Design review: an antibody Fv against a phenylalanine--tRNA ligase FDX-ACB domain

The binder covers one face of a helix and the C-terminal loop that follows it in the FDX-ACB domain of the phenylalanine--tRNA ligase beta subunit from Rhodopirellula baltica. The helix mixes polar and charged side chains with small hydrophobic ones, while the loop is mostly aliphatic and ends in an arginine. All structures here are predicted, and the outcomes are computed from them rather than measured.

Target sequence: SSFPSIQRDLNLVLPESVRWNELAGLVRKAAKERLADLTYRETYRNEKVDGPNKKRVLFSMELQSQTETLSGGDADSIINELVASCEKQLEAVLLR

Starting design: VH: QVQLQESGPGLVKPSETLSLTCTVSGFSIRYYYWHWVRQAPGKGLEWLGVITDSGKTYYNTPFTSRLTISVDTSKNQFSLKLSSVTAADTAVYYCARQYNTTFDHWGQGTLVTVSS VL: EIVLTQSPDFQSVTPKEKVTITCRASQSISILLHWYQQKPDQSPKLLIKHADTLESGIPSRFSGSGSGTDFTLTINSLEAEDAATYYCQQFYGQPETFGQGTKLEIK

Backbone model:
């Protein structure tokens, strides 16, 4: 695509049992053809804040339309849908 | 236990600035988005704007020229200033926490009356 | 902006009856539709998130359904304490918007 992309970084608190492939599957499902790239960054822990058996996963999405310039609002809508799906299916909590 | 508490003057004169502070207790203001919502007497809920813990803001279109939302993470507070008020700005003002995609905690609300 | 239109604006209901409130969005918002209850002189309280998921502590007589543009809040066997104004709210896109509200009162 010749249109500009938008990068969004996400930081989620997840149960330890959640595998990257499960999360990545939901990202691909929410963004579909608008997902130009998905990059795992880091897994880390803060048990005092999050409680036991939780981890924090940081990752980046590169979002891009094949037919137009994707707006920041369009990107945010994709993220909101993803977060809702992740909360429902993975018990995720979005950290800013 | 998370609590949000609005504070500020309940009476503001027309053309002046309405100023409110939301104090967050029982939880850190970091890692969440923080919203202001208002409700004119007998009317529905109207979203005003949002601030992140880093200070980035987004305002509802009718308010972009008059609204300022700010955050003080060291005091665990965020604030609202609405300039050039009229009687139409009389409302109960609520602060709220965004949790994922919902507003799961709200302040008790504070009535601000704009009157001479 | 995404407009949410609730129906009805007002309904007078009898205890124990089933009550249905609808919310229609001006564009698809997926499942990003939430329901809040507001009793007189109180702040809104989250009832249902993501169209159909009951918030912790909310009685099971409340349920929600829908996706896309058409959403429904149902109260099975209404209780007197359910007299309140109900708002739908979308979180799909900014500005976040609310429906105009549905006021329920007991006959």
């Amino acid at each position: 695509s010749s249109f500009p992309s938008i990068q969004r970084d996400l930081n989620l608190v997840l149960p330890e049992s959640v595998r990257w492939n499960e999360l990545a599957g939901l990202v691909r499902k929410a963004a579909k053809e608008r997902l130009a790239d998905l990059t795992y960054r880091e897994t880390y822990r803060n048990e005092k804040v999050d409680g036991p058996n939780k981890k924090r996963v940081l990752f980046s999405m590169e979002l891009q339309s094949q037919t137009e310039t994707l707006s920041g609002g369009d990107a945010d809508s994709i993220i909101n849908e993803l977060v809702a799906s992740c909360e429902k299916q993975l018990e995720a909590v979005l950290l800013r | 236990q998370v609590q949000l508490q609005e504070s500020g003057p309940g009476l503001v004169k027309p053309s002046e600035t309405l100023s409110l502070t939301c104090t967050v207790s029982g939880f850190s203001i970091r890692y969440y988005y923080w919203h202001w919502v208002r409700q004119a007497p007998g009317k529905g809920l109207e979203w005003l704007g949002v601030i992140t813990d880093s200070g980035k803001t987004y305002y509802n279109t009718p308010f972009t020229s008059r609204l300022t939302i700010s955050v003080d993470t060291s005091k665990n507070q965020f604030s609202l200033k609405l300039s050039s008020v009229t009687a139409a700005d009389t409302a109960v003002y609520y602060c709220a926490r965004q949790y994922n995609t919902t507003f799961d905690h709200w302040g008790q609300g504070t009535l601000v009356t704009v009157s001479s | 902006e995404i407009v949410l239109t609730q129906s009805p604006d007002f309904q007078s209901v009898t205890p124990k009856e089933k009550v249905t409130i609808t919310c229609r969005a001006s564009q698809s918002i997926s499942i990003l539709l939430h329901w809040y209850q507001q009793k007189p002189d109180q702040s809104p309280k989250l009832l249902i998130k993501h169209a159909d998921t009951l918030e912790s502590g909310i009685p099971s007589r409340f349920s929600g359904s829908g996706s896309g543009t058409d959403f429904t809040l149902t109260i099975n066997s209404l209780e007197a304490e359910d007299a309140a104004t109900y708002y739908c709210q979308q979180f799909y896109g900014q500005p976040e918007t609310f429906g105009q509200g549905t006021k329920l009162e007991i006959k």

Numbering is sequential along each chain, not by an antibody scheme. In the starting model, the light chain lies along the helix from target S77 to K88, heavy Y31 and Y33 meet the end of the loop, and heavy Y99, N100 and T101 span the two. Each candidate is made from and compared with the baseline, the best design so far.

In the heavy D53N variant, the predicted interaction with the target is greatly weakened. The CDR-H2 aspartate only grazes target R96, yet with asparagine the binder cannot be placed reliably. The mutation keeps the shape and removes the charge, so a lost attraction to the arginine is a plausible cause.

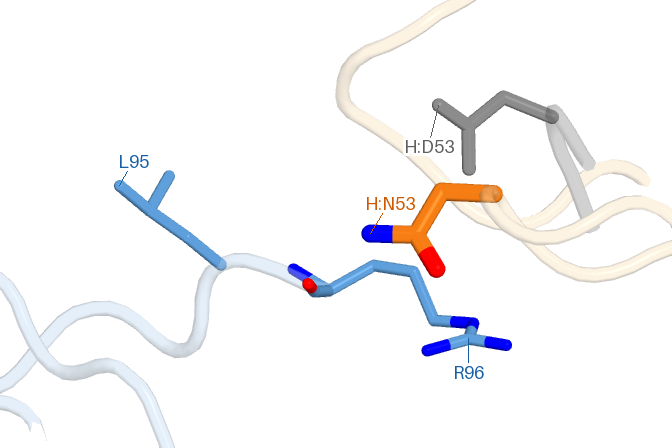
Heavy D53N is overlaid on the baseline pose near target L95 and R96, with the old side chain gray, the new one orange and target residues blue. Throughout, dashed lines are the polar contacts of just the one model drawn; some don't hold up in repeat predictions, and the text doesn't count them.

Versus the baseline, the light T53L variant is predicted to be a much weaker binder. The CDR-L2 threonine makes only marginal contact with target K88, and the leucine candidate has no dependable binding mode. A larger, nonpolar group may sit poorly by the lysine, but so faint a contact explains little.

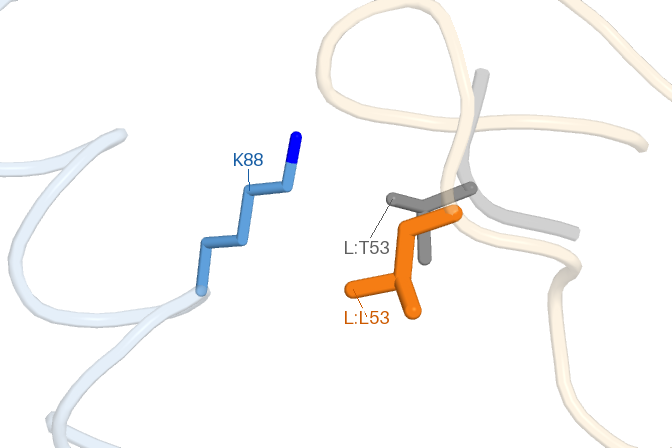
Light T53L is shown with target K88.

Light H50F is strongly unfavorable for predicted binding. The CDR-L2 histidine rests against target A84 and E87 and hydrogen-bonds to the latter, whereas phenylalanine leaves the complex uncertain. The new ring cannot donate that bond, which suggests that the carboxylate needs a polar partner here.

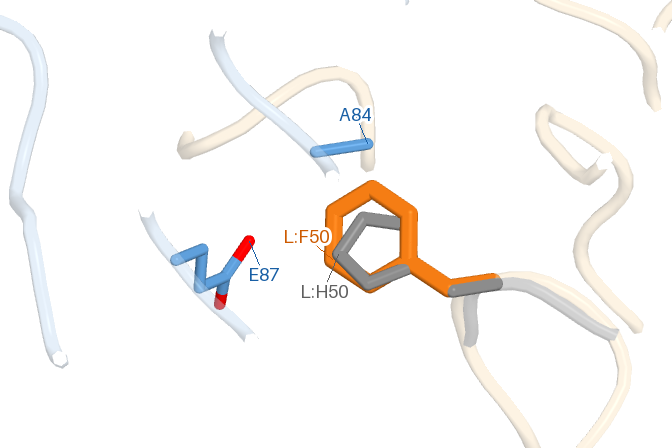
Light H50F is overlaid on the baseline pose beside target A84 and E87.

Where light E55L is made, the binder's predicted affinity climbs. Neither side chain at this CDR-L2 position has a persistent target contact, and light H50 loses its packing against target E87, so the contacts do not explain the gain. Removing a negative charge may ease the approach to the helix's glutamates. The mutation joins the baseline.

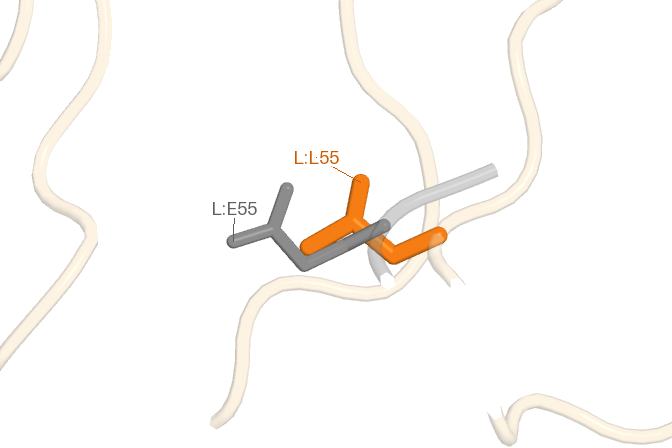
Light E55L is shown with no target residue close enough to draw.

In the heavy T101I variant, the modelled interaction is sharply weakened. The CDR-H3 threonine fits against target N80 and V83, but isoleucine yields no trustworthy placement. It keeps the branching while adding bulk and dropping the hydroxyl, and either change could spoil a close fit to the helix.

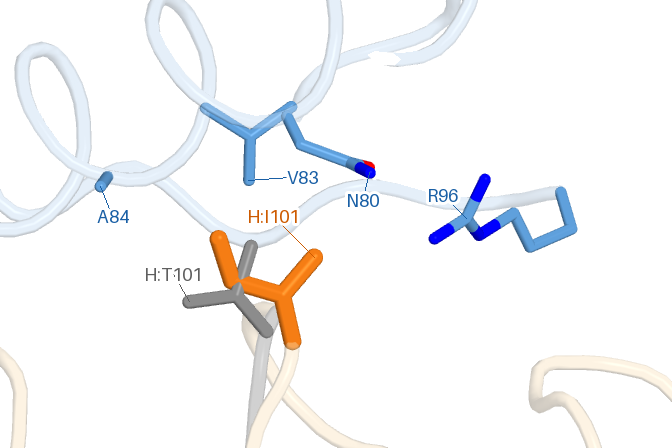
Heavy T101I is overlaid on the baseline pose with target N80, V83, A84 and R96.

Against the baseline, heavy Y99D is expected to bind far more weakly. The CDR-H3 tyrosine covers target V93, and with aspartate the binder's position becomes doubtful. A short, charged side chain is probably a poor cover for valine, and it may also repel nearby target E87.

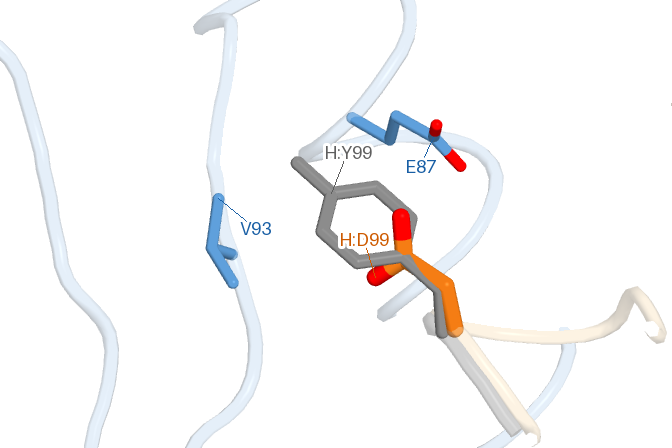
Heavy Y99D is overlaid on the baseline pose near target E87 and V93.

Heavy Y31F is unfavorable for computed binding. The CDR-H1 tyrosine leans on target L95 and shares a backbone-to-backbone hydrogen bond with target R96. Phenylalanine loses that bond and only brushes target V49, R56, L94, L95 and R96. Packing gained elsewhere, by heavy N100 on target V93 and light H50 on target E87, does not compensate. The ring may settle differently and draw the backbone out of position.

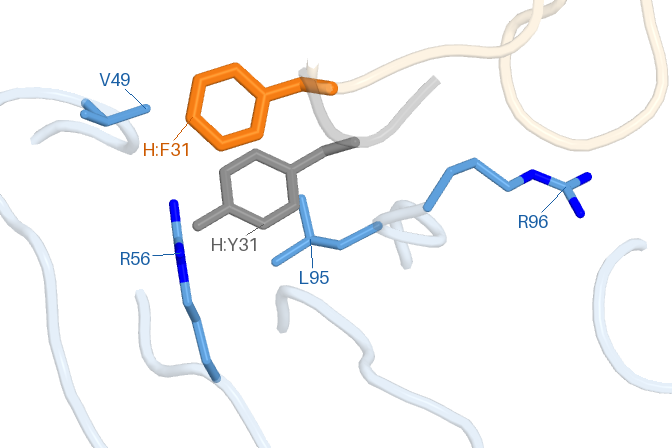
Heavy Y31F is shown with target V49, R56, L95 and R96.

With heavy Y99P, predicted affinity falls steeply. The ring that lies against target V93 is gone, and no convincing complex emerges. Proline also restricts the backbone, so it may distort CDR-H3 just ahead of heavy N100 and its hydrogen bonds.

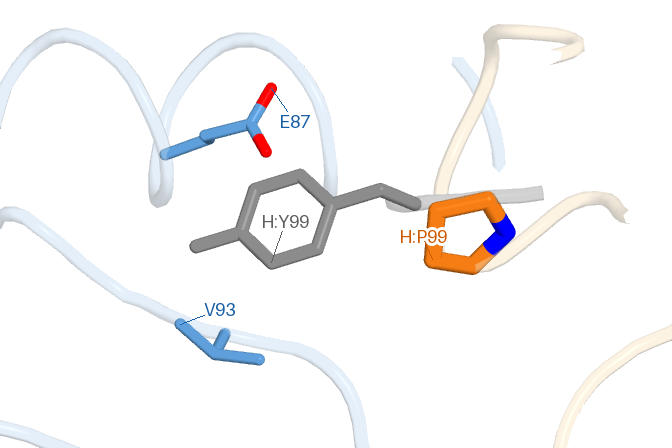
Heavy Y99P is shown beside target E87 and V93.

In the heavy Y33D variant, the predicted interaction is severely weakened. This CDR-H1 tyrosine packs against target R96, and the aspartate candidate cannot be positioned with confidence. Although an acid might seem a natural partner for arginine, the broad surface of the ring appears to matter more here.

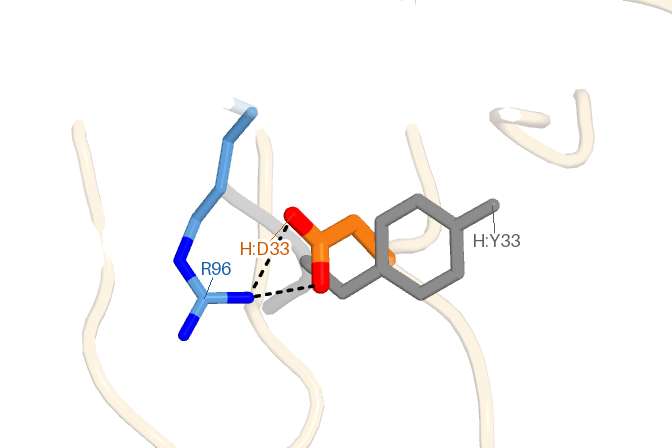
Heavy Y33D is shown with target R96.

Versus the baseline, the heavy Y31I variant is predicted to be the stronger binder. Isoleucine gives up the tyrosine's packing on target L95 but keeps the backbone hydrogen bond with target R96. Heavy Y33 gains packing on target L94, as does heavy D53 on target R96, and light H50 recovers a hydrogen bond to target E87. Taken with the phenylalanine result, this suggests that backbone placement matters more than an aromatic ring at this position. The baseline now carries heavy Y31I and light E55L.

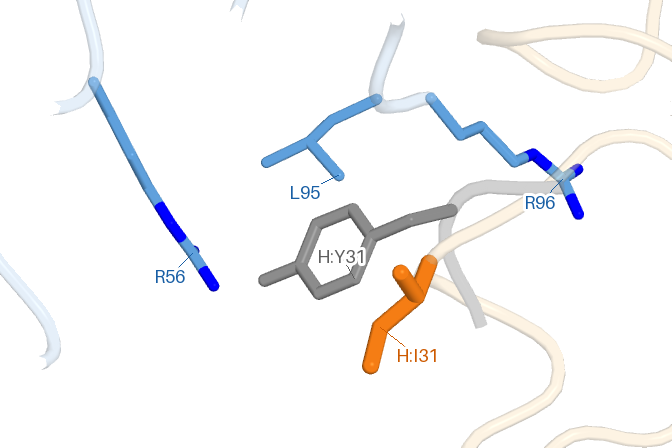
Heavy Y31I is shown near target R56, L95 and R96.

Heavy Y99F is about neutral for predicted binding. Phenylalanine covers target V93 as tyrosine does, although heavy D53 loses its packing against target R96. Given the aspartate and proline results, the ring seems to be the useful part and the hydroxyl dispensable. The baseline keeps tyrosine.

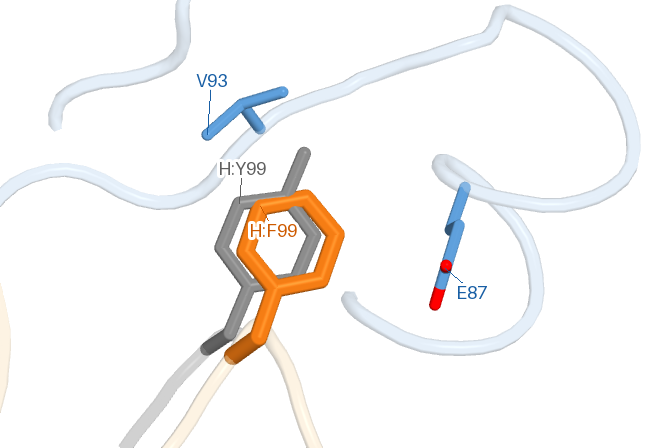
Heavy Y99F is shown with target E87 and V93.

Where light F91A is made, computed affinity drops sharply. The CDR-L3 phenylalanine presses against target N80 and hydrogen-bonds to it through the backbone, while the alanine candidate has no reliable bound arrangement. Alanine could in principle make the same bond, so the ring probably supplies necessary packing or supports the loop.

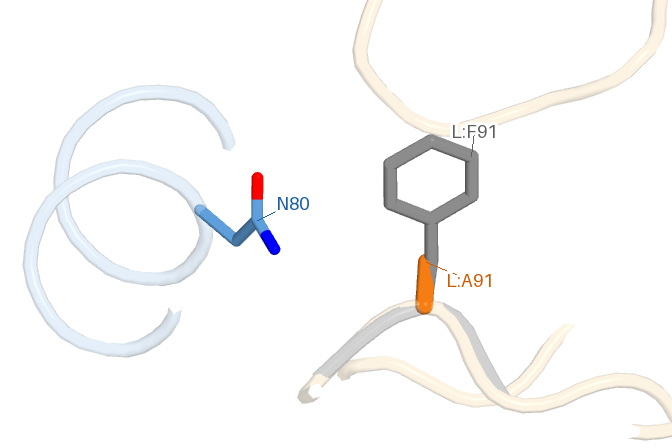
Light F91A is overlaid on the baseline pose beside target N80.

In the heavy Y32M variant, the predicted interaction is strengthened. Tyrosine and methionine alike only skim target V93, L94 and R96, so the contacts leave the gain unexplained. A slimmer, more flexible side chain may help CDR-H1 settle. The mutation is carried forward with heavy Y31I and light E55L.

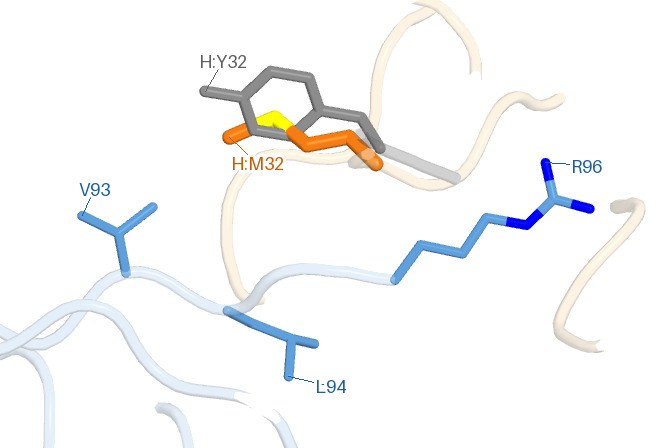
Heavy Y32M is shown with target V93, L94 and R96.

Compared with this baseline, heavy T101H is expected to be a far weaker binder. Threonine's fit against target N80 and V83 gives way to an uncertain complex. Histidine can form hydrogen bonds yet fares poorly, as isoleucine does, which points to size or shape as a constraint.

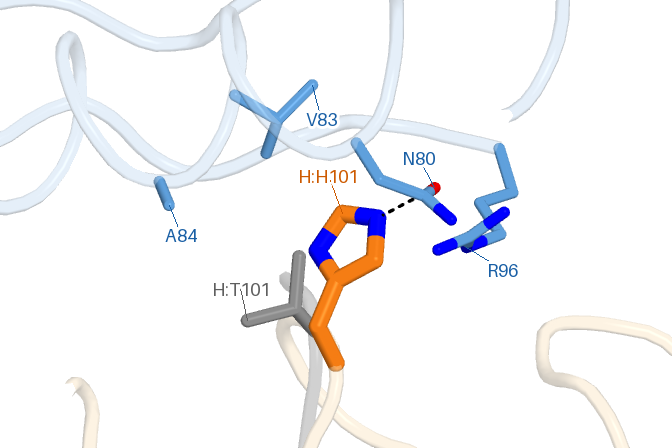
Heavy T101H is shown near target N80, V83, A84 and R96.

Light L32M is highly unfavorable for modelled binding. In CDR-L1, methionine contacts target N80, E81 and A84 just as leucine does, but light S30 loses its hydrogen bond to target E81. The longer, unbranched side chain may shift the loop on the helix, though that lost bond may not account for so large a drop.

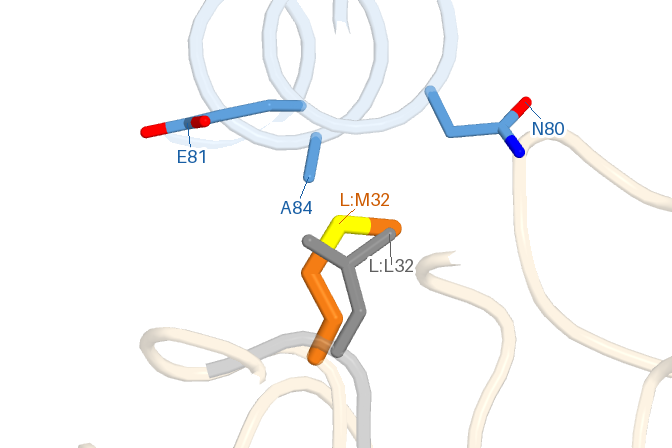
Light L32M is shown with target N80, E81 and A84.

With heavy T101R, predicted affinity plunges. Threonine tucks against target N80 and V83, whereas arginine leaves no credible binding geometry. Nonpolar, aromatic and charged replacements all do badly here, and their greater size is the likeliest common cause.

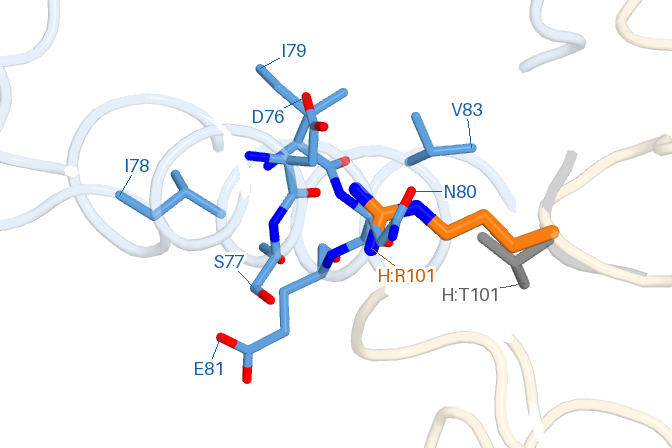
Heavy T101R is overlaid on the baseline pose with target D76 through E81 and V83.

The best design overall combines heavy Y31I/Y32M with light E55L. It is predicted to bind far better than the starting design, and its interface is modelled with confidence.

Final design: VH: QVQLQESGPGLVKPSETLSLTCTVSGFSIRIMYWHWVRQAPGKGLEWLGVITDSGKTYYNTPFTSRLTISVDTSKNQFSLKLSSVTAADTAVYYCARQYNTTFDHWGQGTLVTVSS VL: EIVLTQSPDFQSVTPKEKVTITCRASQSISILLHWYQQKPDQSPKLLIKHADTLLSGIPSRFSGSGSGTDFTLTINSLEAEDAATYYCQQFYGQPETFGQGTKLEIK

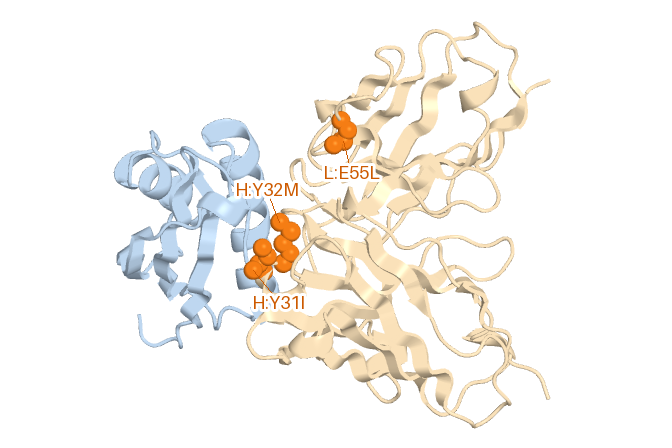
The whole final complex is shown with the target pale blue, the binder pale orange and the side chains that differ from the start as orange spheres.

Along the helix, the predictions favor a close fit and matched polar partners: a small threonine at heavy 101 against target N80 and V83, leucine rather than methionine at light 32, a ring at light 91 beside target N80, and a hydrogen-bonding histidine at light 50 for target E87. Several untested positions also carry the modelled interface. Heavy N100 hydrogen-bonds to target E87 and the backbone of target A92 and L94, and light K49 forms a salt bridge with target E87. Light S30 bonds to target E81, and the backbone of light Y92 to target S77 and N80.

Along the target's terminal loop, the predictions favor aromatic rings at heavy 99 for target V93 and at heavy 33 for target L94 and R96. Isoleucine suits heavy 31, whose backbone, like that of heavy T52, bonds to target R96. Methionine at heavy 32 and leucine at light 55 help with little or no direct contact. The predictions argue against enlarging heavy T101, stripping the rings from heavy Y33, heavy Y99 or light F91, making light H50 or T53 nonpolar, and neutralizing heavy D53.